A tryptophan on one strand of the target, protein rep, marked the site for an 89-residue minibinder. The binder paired a strand of its own with that backbone and laid its second helix across the neighbouring surface.

Target sequence: VRHCPICQWRFSLRWQAHFYHSLPRVAADYPDARWLFLTLTVRNCPITELGDTLTVMNAAFQRLKDRKEFRGVLGWVRTTEVTRGKDGSAHPHFHTLLMVSPSMLSGDGYVKHARWVELWRDCLRVE

Starting binder: QSSSGFPVEMELGENPNVKKPIWGPDANSMRIPAAYPGMSKKELKAFLKRARKKVAKLRSLGSPNADFAADMFDEQLDKLEKMVDEMDQ

Predicted starting complex, target first:
Amino acid sequence: VRHCPICQWRFSLRWQAHFYHSLPRVAADYPDARWLFLTLTVRNCPITELGDTLTVMNAAFQRLKDRKEFRGVLGWVRTTEVTRGKDGSAHPHFHTLLMVSPSMLSGDGYVKHARWVELWRDCLRVE
Amino acid sequence: QSSSGFPVEMELGENPNVKKPIWGPDANSMRIPAAYPGMSKKELKAFLKRARKKVAKLRSLGSPNADFAADMFDEQLDKLEKMVDEMDQ
């Protein structure tokens, strides 16, 4: 696949097989749509600050949805996962599966991974 | 390497300009309540029960897209349930 829409989530063969088996059925109304997996994180925080950190991340995600680069995104499934560092700190992640128009994988709407990272950081820094 | 983590919050959404609902008529911006670190085994079991009910409601919307999303959420809940079953308290 020249523009693999799911490269960031290919860590599990079981999940990958489930996704490919189910995907055409869930996208029936949008037969040309493609899928992009995006992981959005922040630096580790103390457990006592996790609630505030998630609030900041949720606000940043709302701002990300307003960016022009997000126009080709049709829909999303977002899960929040929190892992623990060796020091007991929290490392929250947004695992976001994006259903996108084909233009976001090539051509005028293409957004490469580094640009997504930059956009996320910009959205986190809004004052 | 830390454990697989656990779900804190789940969200569905769609671009307001789409002409056909992706997840179903009432699924837009559906959120499943979060589990937080520090919850007891009893509290996490109660959370799983409530979360499974919300996933069932998502499935009841009757669209293949909602079913796919429900499968994703159920997989995360399955991971949490396994962790909870291994807790002492």
């Amino acid at each position: 696949v020249r523009h693999c829409p799911i490269c960031q989530w290919r860590f599990s063969l079981r999940w990958q097989a489930h996704f490919y088996h189910s995907l055409p059925r869930v996208a029936a109304d949008y037969p040309d749509a493609r899928w992009l997996f995006l992981t959005l994180t922040v630096r580790n925080c103390p457990i006592t600050e996790l609630g505030d950190t998630l609030t900041v991340m949720n606000a940043a995600f709302q701002r990300l949805k307003d960016r022009k680069e997000f126009r080709g995104v049709l829909g999303w499934v977002r899960t929040t996962e929190v892992t623990r560092g060796k020091d007991g700190s929290a490392h929250p992640h947004f695992h976001t599966l994006l259903m996108v128009s084909p233009s976001m994988l090539s051509g005028d709407g293409y957004v490469k991974h580094a640009r997504w990272v930059e956009l996320w950081r910009d959205c986190l820094r809004v004052e | 390497q830390s454990s697989s983590g656990f779900p804190v919050e789940m969200e569905l959404g769609e671009n307001p300009n789409v002409k056909k609902p992706i997840w179903g008529p009432d699924a837009n911006s559906m959120r499943i309540p979060a589990a937080y670190p520090g919850m007891s085994k009893k509290e996490l079991k109660a959370f799983l029960k409530r979360a499974r009910k919300k996933v069932a409601k998502l499935r009841s919307l009757g669209s293949p897209n909602a079913d796919f999303a429900a499968d994703m959420f159920d997989e995360q809940l399955d991971k949490l349930e396994k962790m909870v079953d291994e807790m002492d308290q």

All structures and binding effects described here were predicted by a model, and none was measured in an experiment. Each variant was built on and compared with the reference, meaning the best design up to that point. Substitutions always refer to the binder.

Asn65Met, in the second helix, made the design more likely to bind, by the model, and was kept. Asparagine had only grazed target Arg25 and Val26, whereas methionine rested against Val26 and Trp35. A flexible, nonpolar side chain probably suited this hydrophobic patch better than a short amide.

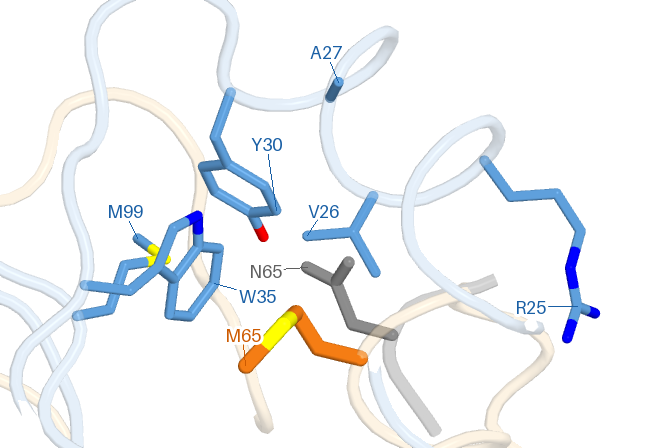
Asn65Met near target Val26 and Trp35, with the old side chain gray, the new one orange and target residues blue. Each close-up shows one of several predicted models, with close polar atoms joined by dashes; the description keeps to bonds found in a majority of the models.

Asn15Ser, Met65Val and Glu75Leu together lowered the predicted likelihood of binding, so the reference stood. Binder Asn15 had hydrogen-bonded to the backbone of target Arg71, Val73 and Leu74, and binder Glu75 had made a salt bridge to target Arg14 and a hydrogen bond to His18. The variant could not be placed reliably, leaving it unclear whether these sites or the shorter side chain at 65 mattered most.

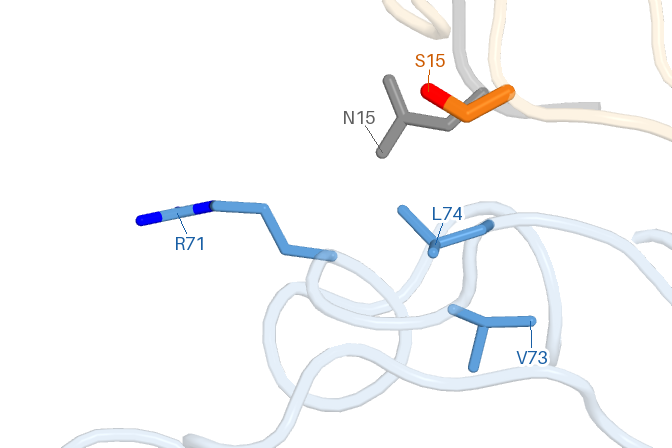
Asn15Ser beside target Arg71, Val73 and Leu74.

With the loop substitutions Ile22Leu and Trp23Tyr, the model judged binding more likely, and both were carried forward. Leucine kept the contacts with target Tyr30 and Met99 while trading Leu74 for Gly75. Tyrosine hydrogen-bonded to the backbone of target Trp76, a residue the old tryptophan had leaned against. Backbone bonds to target Thr80 and Val82 also returned, so the gain had several possible sources.

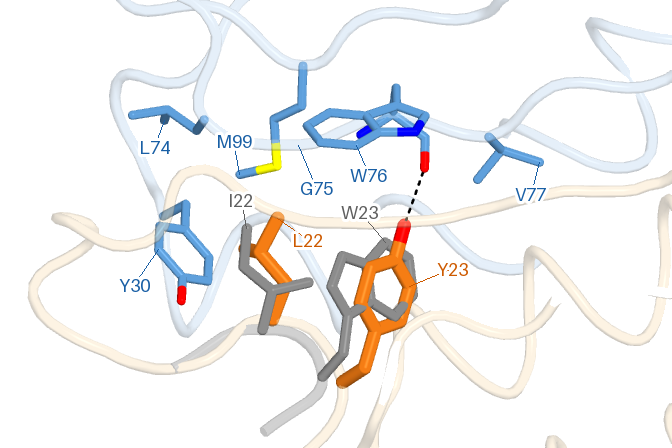
Ile22Leu and Trp23Tyr with target Tyr30, Trp76 and Met99.

Glu14Arg, on the first strand, was predicted to be less likely to bind and was dropped. Either residue only brushed target Leu74, Gly75 and Trp76, so local contacts did not explain the result. The cost may have been indirect, since binder Phe6 and Tyr23 lost hydrogen bonds to the target backbone, although others formed elsewhere.

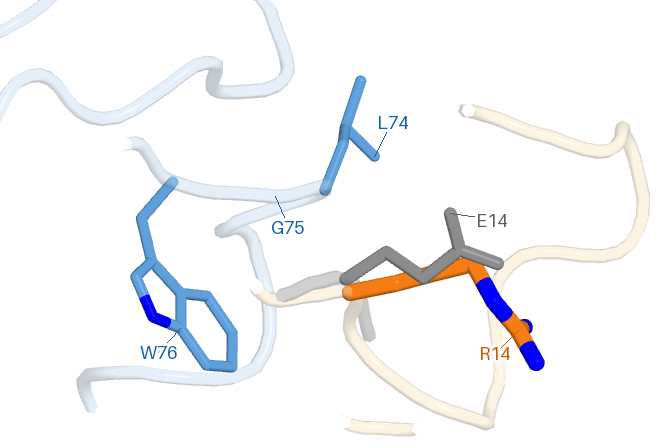
Glu14Arg alongside target Leu74, Gly75 and Trp76.

Pairing Met72Ile with Gln76Glu raised the modelled likelihood of binding and gave a new reference. Isoleucine touched target His18 as well as Trp15, which methionine had already reached, while position 76 stayed against target Thr79. Binder Phe68 also gained contact with target Trp15, and binder Glu75 a salt bridge with Arg14. The helix may have seated better, though neither substitution was tested alone.

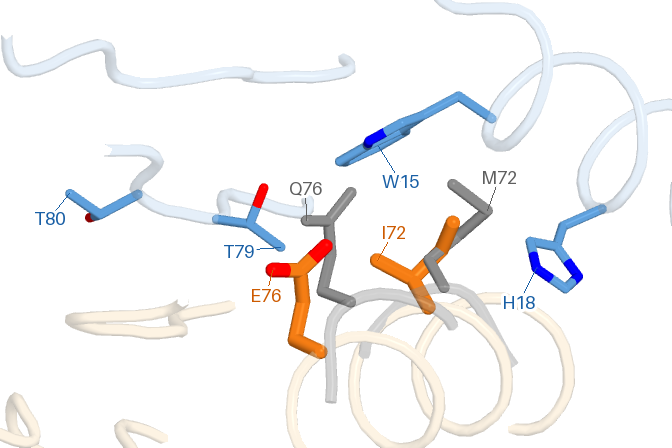
Met72Ile and Gln76Glu facing target Trp15, His18 and Thr79.

The variant carrying Lys20Glu and Tyr36Arg was less likely to bind, by the model, and was set aside. Lysine had formed a salt bridge with target Asp29 and lain against Tyr30. Glutamate lost the bridge and most of that packing, plausibly because two acids repel. Arginine at 36 also gave up tyrosine's faint contact with target Leu54.

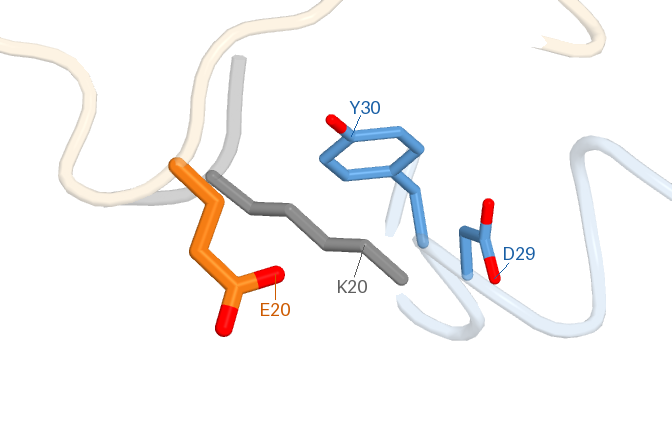
Lys20Glu near target Asp29 and Tyr30.

Arg31Ser, Met65Phe and Ala69Lys made binding far less likely in the prediction and were discarded. No dependable arrangement of the complex emerged. In the reference, binder Arg31 had scarcely met the target, but Met65 sat on target Val26 and Trp35, and Ala69 on target Val77. A rigid ring or a long, charged side chain may have fitted those nonpolar spaces poorly.

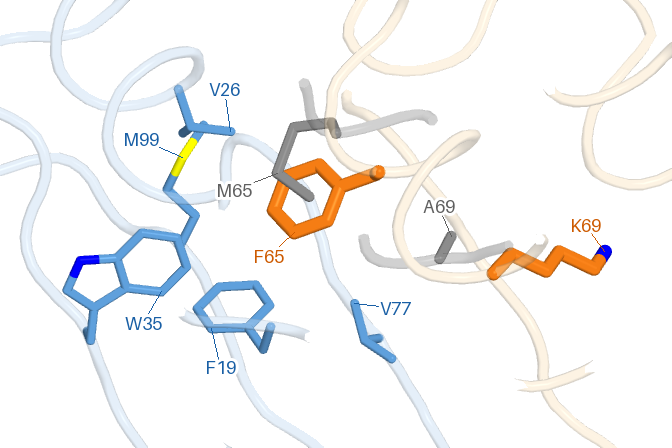
Met65Phe and Ala69Lys with target Val26, Trp35 and Val77.

For Glu14Phe with Phe68Ile, the computed likelihood of binding fell steeply, and the reference remained. Binder Glu14 had been peripheral, whereas Phe68 had nestled among target Trp15, His18, Phe19, Ser22, Val77 and Leu97. Isoleucine probably could not fill the ring's pocket, but the variant's position was too uncertain to show this.

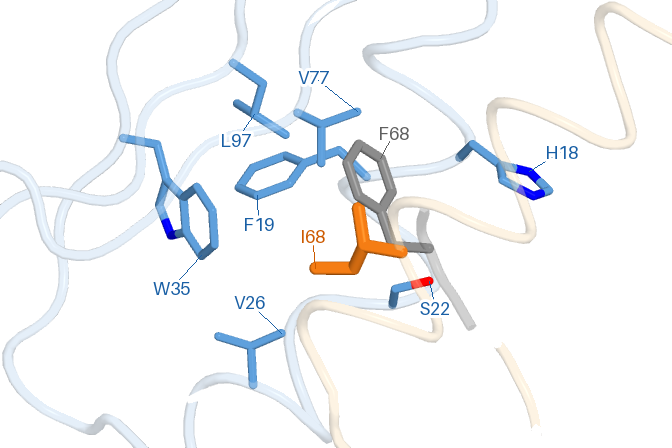
Phe68Ile among target His18, Phe19, Ser22, Val77 and Leu97.

Pro64Met alone left the design far less likely to bind, according to the model, and was rejected. Proline had touched both Arg25 and Val26 of the target, and methionine retained only Arg25. Proline's compact ring may have provided both a close fit and a backbone restraint useful to the second helix.

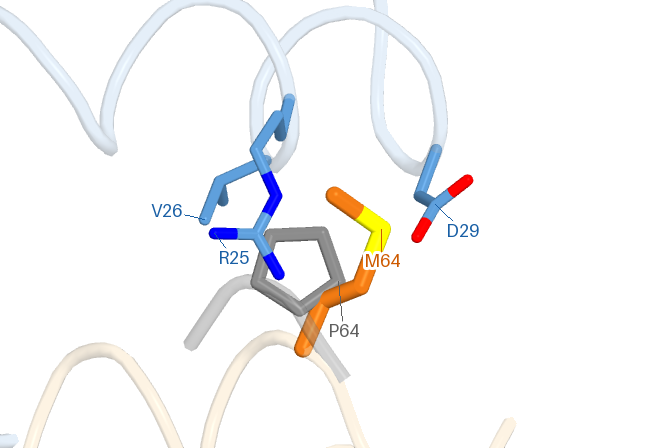
Pro64Met beside target Arg25 and Val26.

Combining Gly5Tyr, Ala69Leu and Phe73Met sharply reduced the predicted chance of binding, and none was kept. Unlike glycine, tyrosine engaged target Val82, Thr83 and Arg84, and position 69 still touched target Val77. However, methionine lost phenylalanine's packing against target Val77 and Thr79, and binder Glu9 and Asp67 lost polar contacts. New contacts near the terminus apparently could not offset these losses.

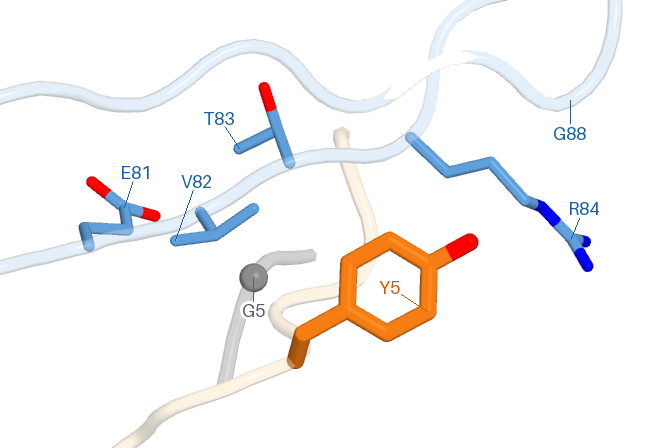
Gly5Tyr next to target Val82, Thr83 and Arg84.

Glu14Gln, Asp67Glu and Glu75Asp yielded a variant more likely to bind, by the model, which became the reference. Position 14 stayed marginal, 67 kept its salt bridge to target Arg25, and 75 still engaged target Arg14 and His18. Both acid swaps preserved charge while altering reach. Binder Lys20 gained packing against target Asp29, but the contacts otherwise offered little explanation.

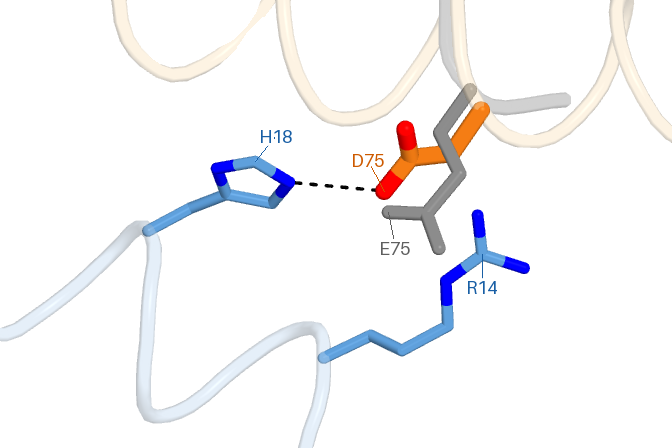
Glu75Asp facing target Arg14 and His18.

After Met10Lys and Asp75Ala, predicted binding was much less likely, and the pair was dropped. Lysine loosened the contact methionine had made with target Thr79. Alanine, lacking a carboxylate, could keep neither the salt bridge to target Arg14 nor the hydrogen bond to His18. Binder Phe68 also lost some packing, and either substitution could have contributed.

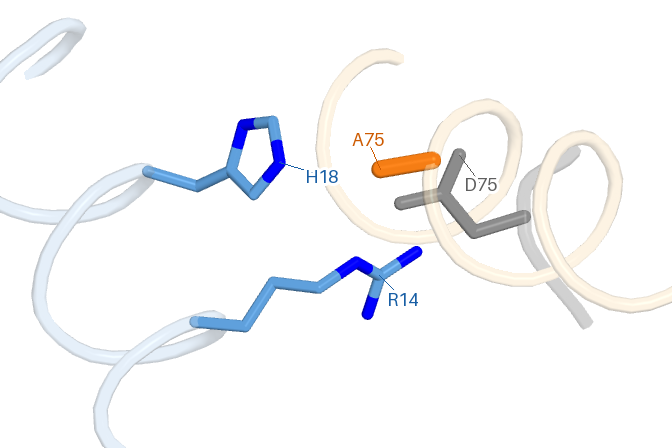
Asp75Ala facing target Arg14 and His18.

Glu11Lys with Ala69Asn was rated far less likely to bind by the model and went no further. Glutamate had bridged target Lys65 and Arg78 and hydrogen-bonded to Trp76. Lysine preserved the backbone pairing but put a positive charge beside Arg78, a probable source of repulsion. Asparagine, meanwhile, set a polar amide against the target's nonpolar Val77.

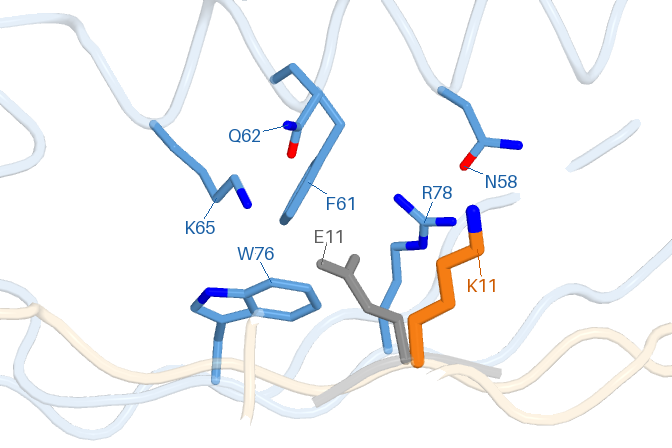
Glu11Lys among target Lys65, Trp76 and Arg78.

Asn15Tyr and the reversion Ile72Met greatly lowered the modelled likelihood of binding, leaving the reference unchanged. Tyrosine reached target Phe70 and the backbone of Lys65, but surrendered asparagine's hydrogen bonds to the backbone of target Arg71 and Val73. Methionine touched the same residues as isoleucine. This suggested that the small amide mattered, without excluding a cost at 72.

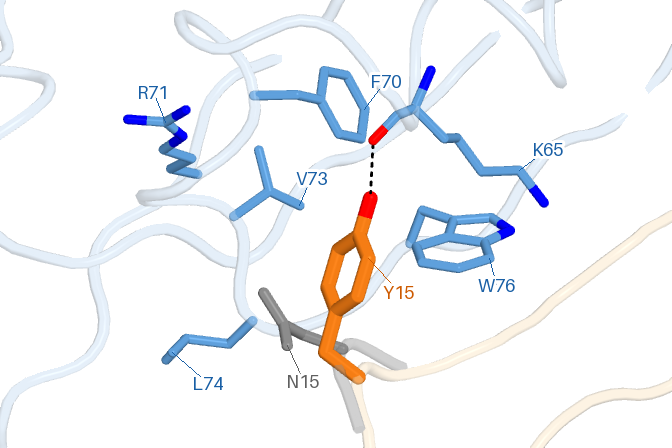
Asn15Tyr with target Lys65, Phe70, Arg71 and Val73.

The strand substitutions Leu12Tyr and Gly13Ile made the design far less likely to bind, by the model, and were not retained. Tyrosine lost leucine's contact with target Val77, while isoleucine kept the backbone bond to target Trp76 and added packing there. Binder Met10, Glu11 and Asn15 also lost contacts, as though the extra bulk had shifted the strand.

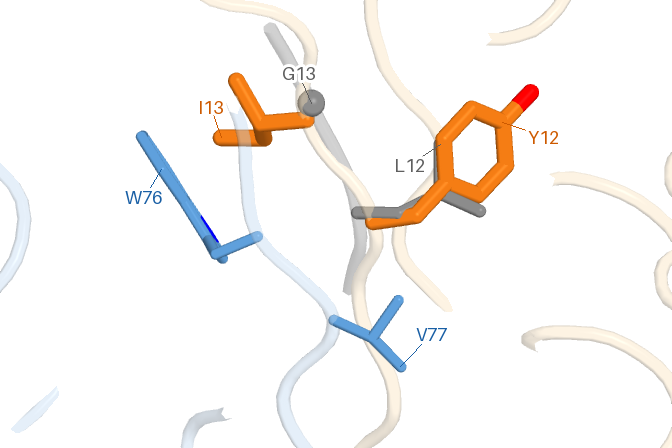
Leu12Tyr and Gly13Ile along target Trp76 and Val77.

With Phe6Leu and Leu12Lys, the computed chance of binding dropped a long way, and the reference held. Binder Phe6 had only skimmed target Ile47, Leu50 and Arg84, whereas Leu12 had rested on target Val77. Placing a charge against that valine seemed the likelier problem, though no reliable complex was available to confirm it.

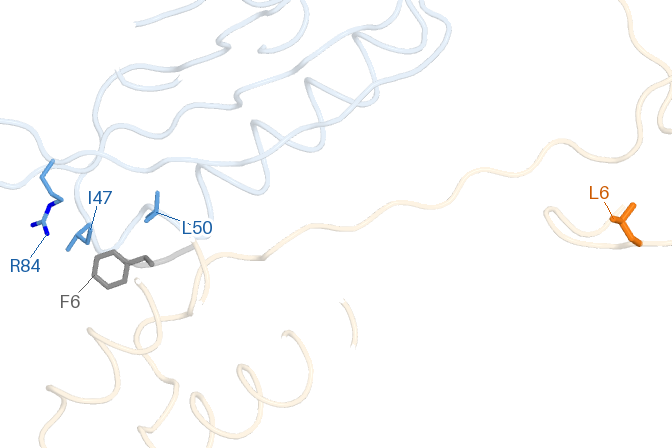
Phe6Leu near target Ile47, Leu50 and Arg84, with the variant overlaid on the reference's pose.

The best design overall therefore carried Glu14Gln, Ile22Leu, Trp23Tyr, Asn65Met, Asp67Glu, Met72Ile, Glu75Asp and Gln76Glu. By the model, it was far more likely to bind than the starting binder, and its interface was predicted with confidence.

Final binder: QSSSGFPVEMELGQNPNVKKPLYGPDANSMRIPAAYPGMSKKELKAFLKRARKKVAKLRSLGSPMAEFAADIFDDELDKLEKMVDEMDQ

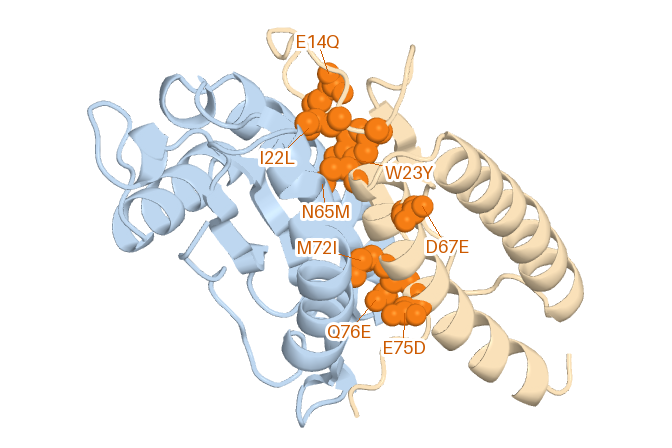
The final complex, with the target pale blue, the binder pale orange and side chains that differ from the start as orange spheres.

Against this target, the predictions favored a binder segment, positions 9 to 15, paired with the target backbone from Leu74 to Thr80. It worked best with an acid at 11 facing target Lys65 and Arg78, nonpolar side chains at 10 and 12, glycine at 13 and asparagine at 15. In the following loop, the favored design placed lysine at 20 by target Asp29, leucine at 22 on Tyr30 and Met99, and tyrosine at 23 by the backbone of Trp76.

On the binder's helix, the predictions favored a hydrophobic face of Pro64, Met65, Phe68, Ala69, Ile72 and Phe73, flanked by acids at 67 and 75 for target Arg25 and Arg14. Only the preferences at 64 and 65 were isolated by single substitutions, so the others remained inferences. The changes to avoid, by the model, were reversing or removing paired charges, replacing the rings at 68 and 73, and placing polar or bulkier side chains against target Val77.